The starting design was a helical minibinder of 94 residues, set against a HicB family antitoxin from Gammaproteobacteria. Nothing was measured in a lab: every structure and outcome here is a computed prediction.

Target sequence: MINILKVDGYSAVVNYDPDIDMFRGEFTDLNGSADFYATTIDDLKKEAKISLDTFLTVCKERNIEPIKTYSGRFNTRIPSELHKKLVLIATVQGKSINDFVKQAIEKEIIEAEIT

Starting design: MKKEELEEFVEELKELFSEILKSDFENRFALLTKMQRFFFKFIYQYLDKETRDKLKIKFYKLIMKLSFINYFSDDKEELVKEFENFIEELEKEF

A model of the two together, with the target as the first chain:
């Protein structure tokens, strides 16, 4: 199960930090750091708004785009035996490596969002 | 709170700040997280809500500017001054 908090259209991941006995949130689609901390969930929602608003203000003052953009391109490194199996199975299924990987990623993301 | 606890806290913040200024992009977010965890643990332990709220905004702005340090290479001197001012303000609350 993923703990996601939405604030003004932005998404933050929330986790409990047992070492300091606090909740911690971090926004996932910002060009910088706007983490926030609190001891209760109700306060955490308030802190998320404060952190986000402060971040957007700093971005405006410094003429920085606040939102990350993603090209959809990335590089990865996998074990050579896994790579060999990927090529074989994609070929058997009549799929490009890109299509196979895209579908595997979609499946993992859907399963993480359901659980 | 003991004077020694405050001195240790301030020294650790200064050390983390120095490390962040020298950091590359890959290590910076881990250091920023460490600094934030350390700061928030300390102020929630020792300061009331009104004082925490005052300091948090200034701390947020400092952290956010530190996260942009590679965008603006001439910001480091200004960030050092801003951090030093923040430390002075922080120490006044104890």
């Amino acid at each position: 199960m993923i703990n996601i908090l939405k604030v003004d259209g932005y998404s933050a991941v929330v986790n409990y930090d047992p070492d300091i006995d606090m909740f911690r949130g971090e926004f996932t689609d910002l060009n910088g750091s706007a983490d926030f901390y609190a001891t209760t969930i109700d306060d955490l929602k308030k802190e998320a708004k404060i952190s986000l608003d402060t971040f957007l203000t700093v971005c405006k003052e410094r003429n920085i785009e606040p939102i990350k953009t993603y090209s959809g391109r990335f590089n990865t490194r996998i074990p050579s035996e896994l790579h060999k199996k990927l090529v074989l199975i994609a070929t058997v299924q009549g799929k490009s490596i890109n299509d196979f990987v895209k579908q595997a990623i979609e499946k993992e993301i859907i399963e993480a969002e359901i659980t | 709170m003991k004077k020694e606890e405050l001195e240790e806290f301030v020294e650790e913040l200064k050390e983390l700040f120095s490390e962040i200024l020298k950091s590359d992009f890959e290590n910076r977010f881990a250091l920023l997280t460490k600094m934030q965890r350390f700061f928030f643990k300390f102020i929630y332990q020792y300061l009331d809500k009104e004082t925490r709220d005052k300091l948090k905004i200034k701390f947020y702005k400092l952290i956010m500017k530190l996260s942009f340090i590679n965008y603006f290479s001439d910001d480091k001197e200004e960030l050092v001054k801003e951090f030093e001012n923040f430390i002075e303000e922080l120490e006044k609350e104890f």

The binder's second helix lay across the target's strands, with binder Arg37 reaching an acidic patch at target Asp17 and Asp19. Its third helix followed a target helix from Glu47 to Arg62, with binder Met64 and Phe68 resting against target Phe55 and Val58.

The first round tried Q36K and Y71H, best thought of as neutral for predicted binding. On the binder's second helix, Lys36 replaced glutamine's hydrogen bond to target Asp35 with a salt bridge, but left target Tyr37. Hydrogen bonds elsewhere disappeared, perhaps offsetting the new charge pair. Binder position 71, which had only grazed target Asn31, lost touch. Neither substitution was kept.

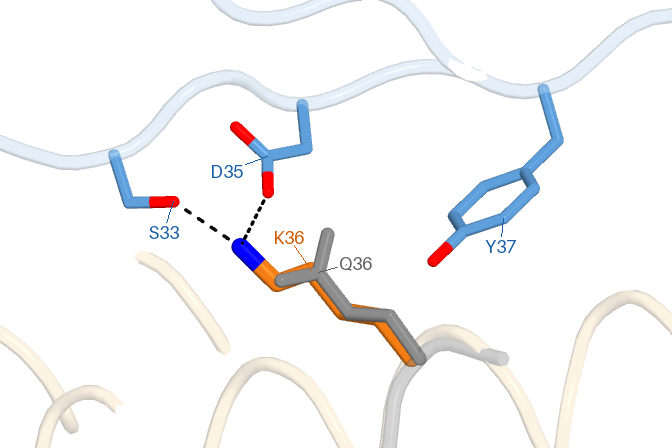
Q36K beside target Ser33, Asp35 and Tyr37, with the old side chain gray, the new one orange and target residues blue. The close-ups each come from a single predicted structure, whose polar contacts are dashed; the text goes by what most predictions agree on, which may be fewer bonds.

The Q36K, R37N, M64W and S67H variant was predicted to engage the target less strongly than the starting design and was dropped. Binder Asn37 lacked arginine's salt bridges, while Lys36 paired with target Asp35 but approached the like-charged Arg24. Binder Trp64 lost methionine's contacts with target Ser51, Thr54 and Val58, and His67 lost serine's hydrogen bond to the target's Ser33 backbone. Any of these could have contributed.

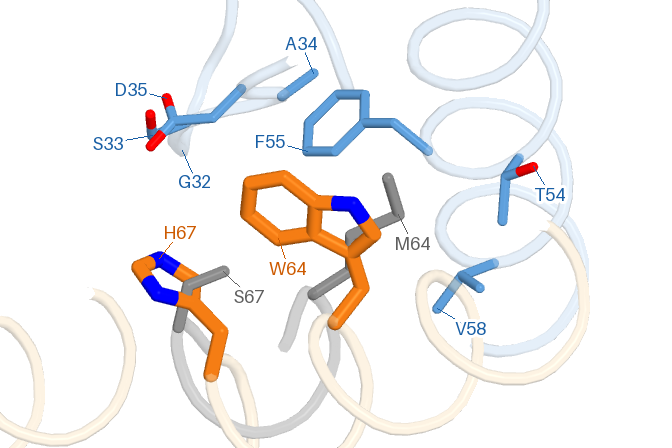
M64W and S67H with target Gly32, Ser33, Ala34, Asp35, Thr54, Phe55 and Val58.

Following F40L and M64N, the complex showed impaired binding in the prediction, so the starting design stayed. Both new side chains were smaller. Binder Leu40 kept target Tyr37 but lost Met22, and binder Asn64 kept target Phe55 and Val58 but lost Ala34, Ser51 and Thr54. Asparagine may have been too short to fill methionine's place.

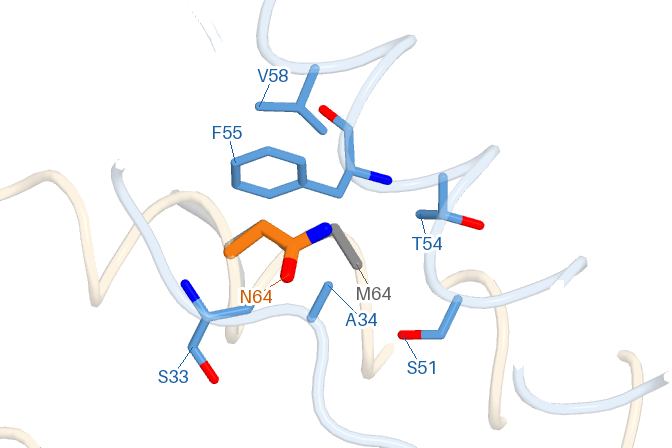
M64N with target Ser33, Ala34, Ser51, Thr54, Phe55 and Val58.

When F29S and Y71F went into the binder, predicted affinity held, and neither was kept. Binder Ser29 gave up the ring's contact with target Ser33, while Phe71 brushed target Asn31 as tyrosine had. The lost contact apparently mattered little.

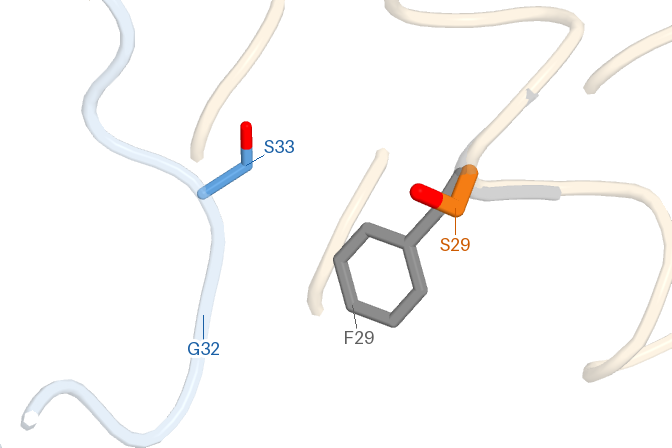
F29S near target Gly32 and Ser33.

The K61R and F68I change helped predicted binding, and this became the best design so far. On the binder's third helix, Arg61 left target Thr54, kept Val58 and formed a salt bridge with Glu61. The smaller, branched Ile68 stayed on target Phe55 and touched Arg62 in place of Val58, Cys59 and Ile64. Binder Glu78 also paired with target Arg62. Better charge pairing or a better hydrophobic fit could explain the gain.

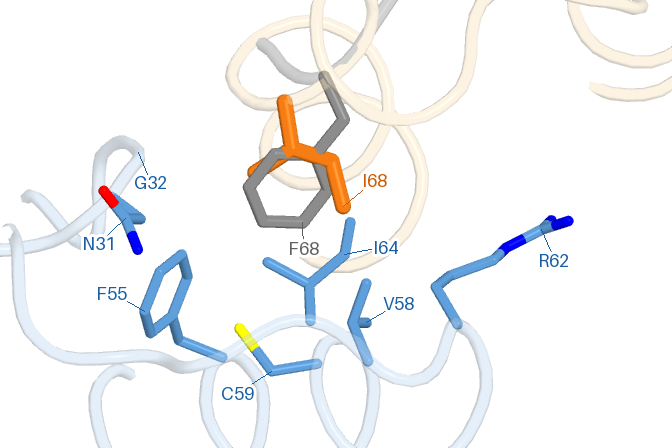
F68I with target Asn31, Gly32, Phe55, Val58, Cys59, Arg62 and Ile64.

Next came F29I, Q36H, K56E and E78L, a neutral set for predicted binding that was left behind. Binder Ile29 lost the target's Gly32 and Ser33, while His36 added contact with target Asp35. Binder Glu56 turned a salt bridge with target Glu47 into a meeting of like charges, and Leu78 gave up the bridge to target Arg62. The contacts do not explain why this cost so little.

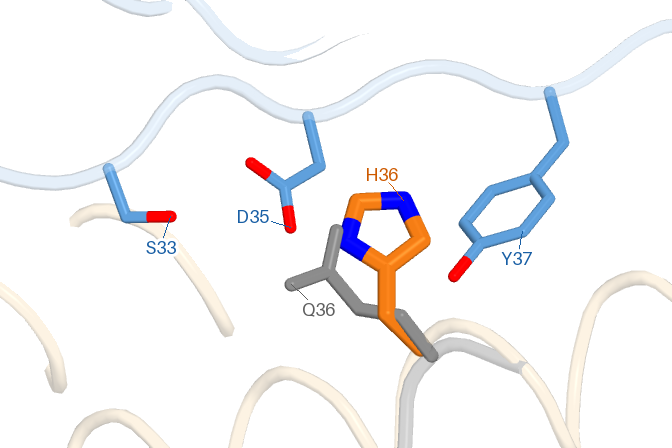
Q36H beside target Ser33, Asp35 and Tyr37.

The R37W and K65M variant was expected to engage the target less strongly than the best design so far and was discarded. Binder Met65 removed a positive charge near target Arg62 and lay against it and Val58. Binder Trp37 hydrogen-bonded to target Asp17, but lost the salt bridges to Asp17 and Asp19 and the contact with Tyr37. As with asparagine earlier, a neutral side chain probably served this acidic patch poorly.

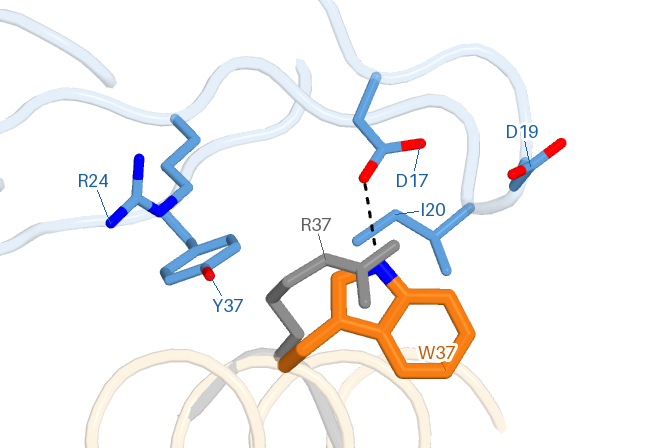
R37W with target Asp17, Asp19, Ile20, Arg24 and Tyr37.

After K56I and F72Q, modelled binding was essentially unchanged, and neither was retained. Binder Ile56 could not form lysine's salt bridge with target Glu47, and Gln72, in a binder loop, lost contact with target Arg62. Once again, the Lys56 bridge looked dispensable.

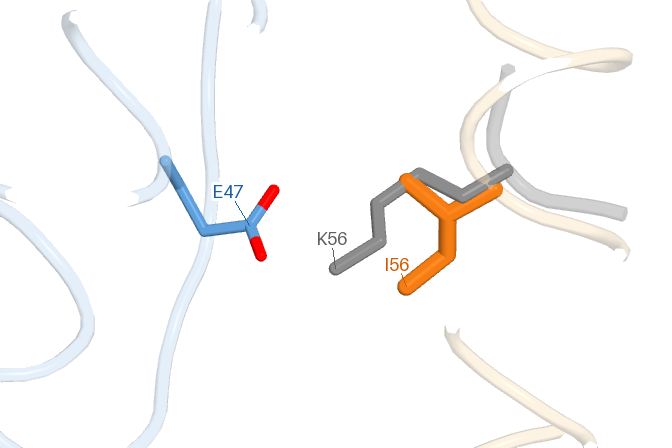
K56I near target Glu47.

With Y60R and M64Q in the binder, predicted affinity rose, and both were carried forward. Binder Arg60 preserved tyrosine's contacts with target Ile50, Ser51 and Thr54 while adding a salt bridge to Glu47. Binder Gln64 still lay against target Ala34, Thr54 and Phe55, and now hydrogen-bonded to the Ser51 side chain and the backbone at Ser51 and Phe55. Glutamine is longer than asparagine and slimmer than tryptophan, so it plausibly offered methionine's reach with a polar tip. Neither substitution was tested alone.

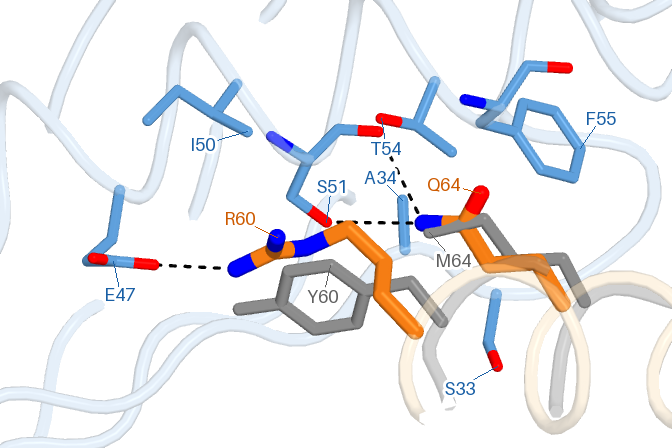
M64Q and Y60R with target Ser33, Ala34, Glu47, Ile50, Ser51, Thr54 and Phe55.

The K65Y and Y71I change was neutral for computed binding and was not adopted. Binder Tyr65 removed the like charge beside target Arg62, rested on that residue and hydrogen-bonded to target Glu61. Binder Ile71 lost target Asn31 and Ile64, so gains and losses may have cancelled.

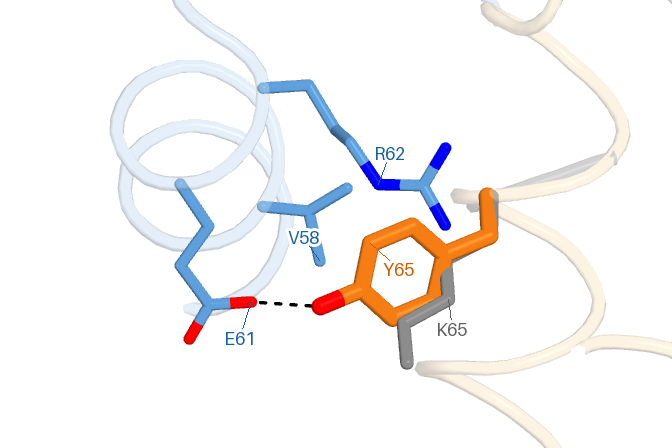
K65Y with target Val58, Glu61 and Arg62.

Think of the next set, K2R, T33E, R61K and Y71K, as neutral for predicted binding; none was kept. Binder position 2 remained away from the target, and Lys71 lost tyrosine's contacts. Binder Glu33 paired with target Arg24 but sat near the like-charged Glu26. Returning to Lys61 traded the bridge to target Glu61 for contact with Val58, suggesting that this bridge was not essential.

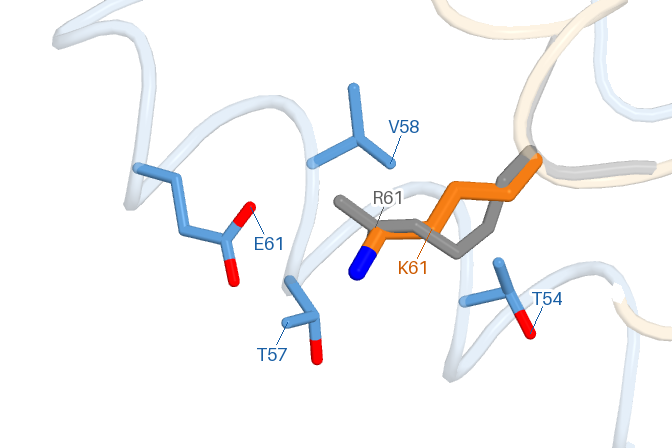
R61K with target Thr54, Thr57, Val58 and Glu61.

The T33I and F72Y variant was predicted to engage the target about as strongly as the best design so far, which stayed in place. Binder Ile33 skimmed target Arg24, Asp35 and Tyr37 just as threonine had. Binder Tyr72 lost phenylalanine's contacts with target Arg62 and Ile64, another sign that this loop position contributed little.

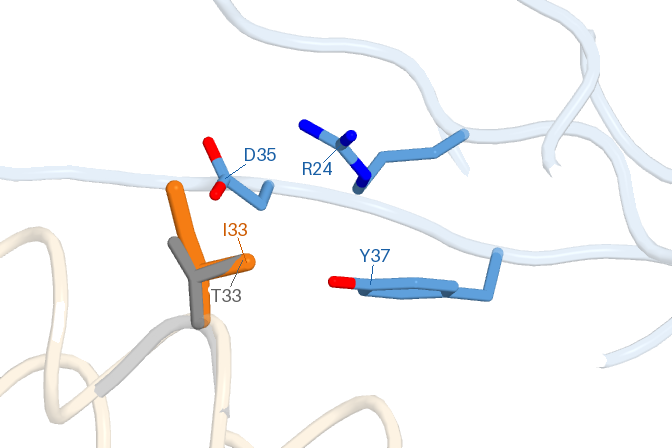
T33I near target Arg24, Asp35 and Tyr37.

Following F9V, Q36S, F40N and K65N, the complex showed improved predicted binding, and the whole set was kept. Binder position 9, in the first helix, had no lasting target contact before or after. Binder Ser36 exchanged contact with target Tyr37 for a hydrogen bond to Asp35. Binder Asn40 kept target Tyr37 and lost Met22, as leucine had, so that loss alone probably did not explain the earlier decline. Binder Asn65 replaced a like charge beside target Arg62 with a hydrogen bond to it. Binder Tyr44 gained a hydrogen bond to the target's Tyr37 backbone, although Arg37 lost its bridge to target Asp19. The new polar contacts may have helped collectively.

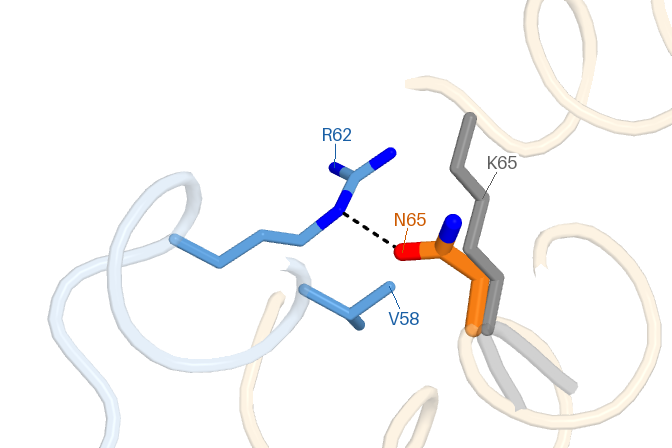
K65N with target Val58 and Arg62.

When S67H and E78D were introduced, predicted affinity fell sharply, and both were discarded. Binder His67 still touched target Gly32 and Ser33 but lost serine's backbone hydrogen bond, and binder Gln64 lost its bond to the target's Ser51 side chain. The shorter Asp78 no longer reached target Arg62. Since that bridge had been lost before without evident cost, the bulky ring against the target loop was the likelier cause.

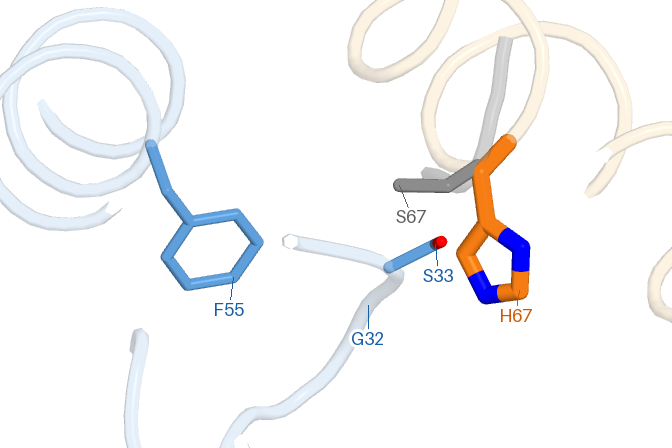
S67H with target Gly32, Ser33 and Phe55.

The D53E and S67E change hurt predicted binding and was set aside. Binder Glu53 remained a like charge near target Glu47. Binder Glu67 kept serine's contacts and added hydrogen bonds to the target's Ser33 side chain and Ala34 backbone, yet packing was lost elsewhere, including between binder Arg37 and target Tyr37. Like histidine, glutamate may have been too large here, despite its extra bonds.

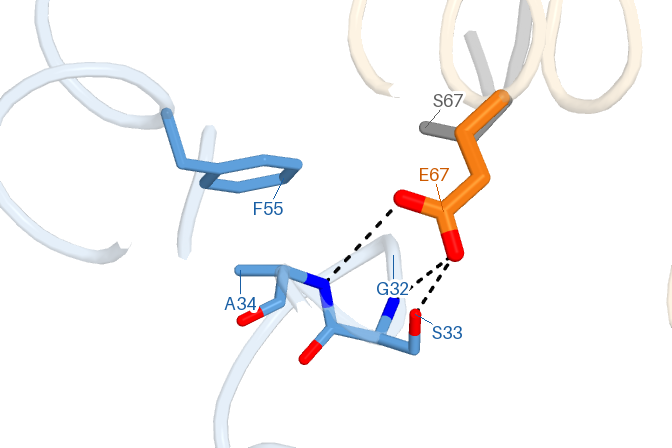
S67E with target Gly32, Ser33, Ala34 and Phe55.

The set S36D, Y44M, Y71I and E78A amounted to a downgrade in predicted binding and was not kept. Binder Asp36 replaced a hydrogen bond to target Asp35 with a nearby like charge. Binder Met44 kept target Thr39 but lost Met22 and the bond to the Tyr37 backbone. Binder Ile71 and Ala78 lost their target contacts, but similar losses had been tolerated, which points tentatively to positions 36 and 44.

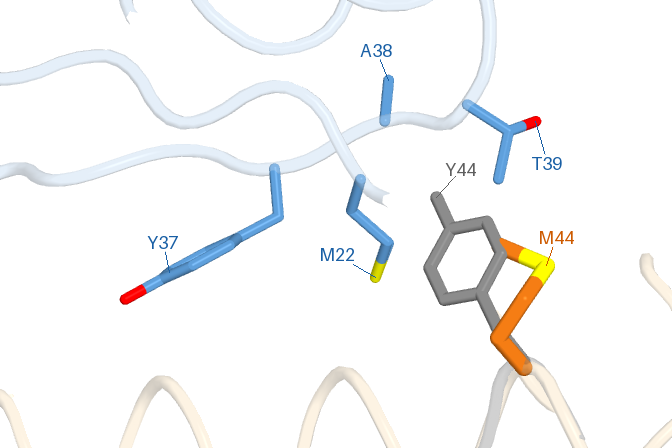
Y44M with target Met22, Tyr37, Ala38 and Thr39.

The best design overall came from round thirteen and carried F9V, Q36S, F40N, Y60R, K61R, M64Q, K65N and F68I. Its predicted binding was far better than the starting design's, and its interface was modelled with confidence.

Final design: MKKEELEEVVEELKELFSEILKSDFENRFALLTKMSRFFNKFIYQYLDKETRDKLKIKFRRLIQNLSIINYFSDDKEELVKEFENFIEELEKEF

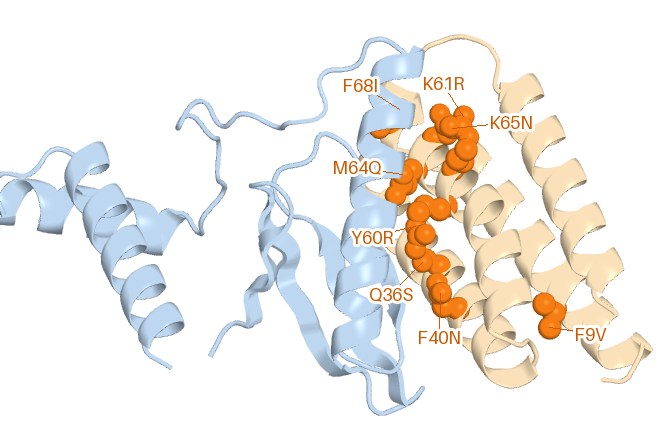
The whole final complex, with the target pale blue, the binder pale orange and side chains that differ from the start as orange spheres.

Although substitutions always came in groups, the predictions favor a consistent pattern. Along the target's helix, they favor a long positive side chain at binder position 60 facing Glu47, a slender hydrogen-bonding one at 64 reaching Ser51 and Phe55, a neutral polar one at 65 beside Arg62, and a compact hydrophobic one at 68 against Phe55. Across the target's strands, they favor binder Arg37 near Asp17, a small hydrogen-bond donor at 36 facing Asp35, and Tyr44 on Met22 and Thr39. Binder position 67 appears to need a small side chain such as serine against the target's Gly32 and Ser33. Binder positions 29, 33, 56, 71 and 72 seem more forgiving. The predictions argue against enlarging position 67, removing the charge at 37, placing an acid opposite target Asp35, or using a short or very bulky side chain at 64.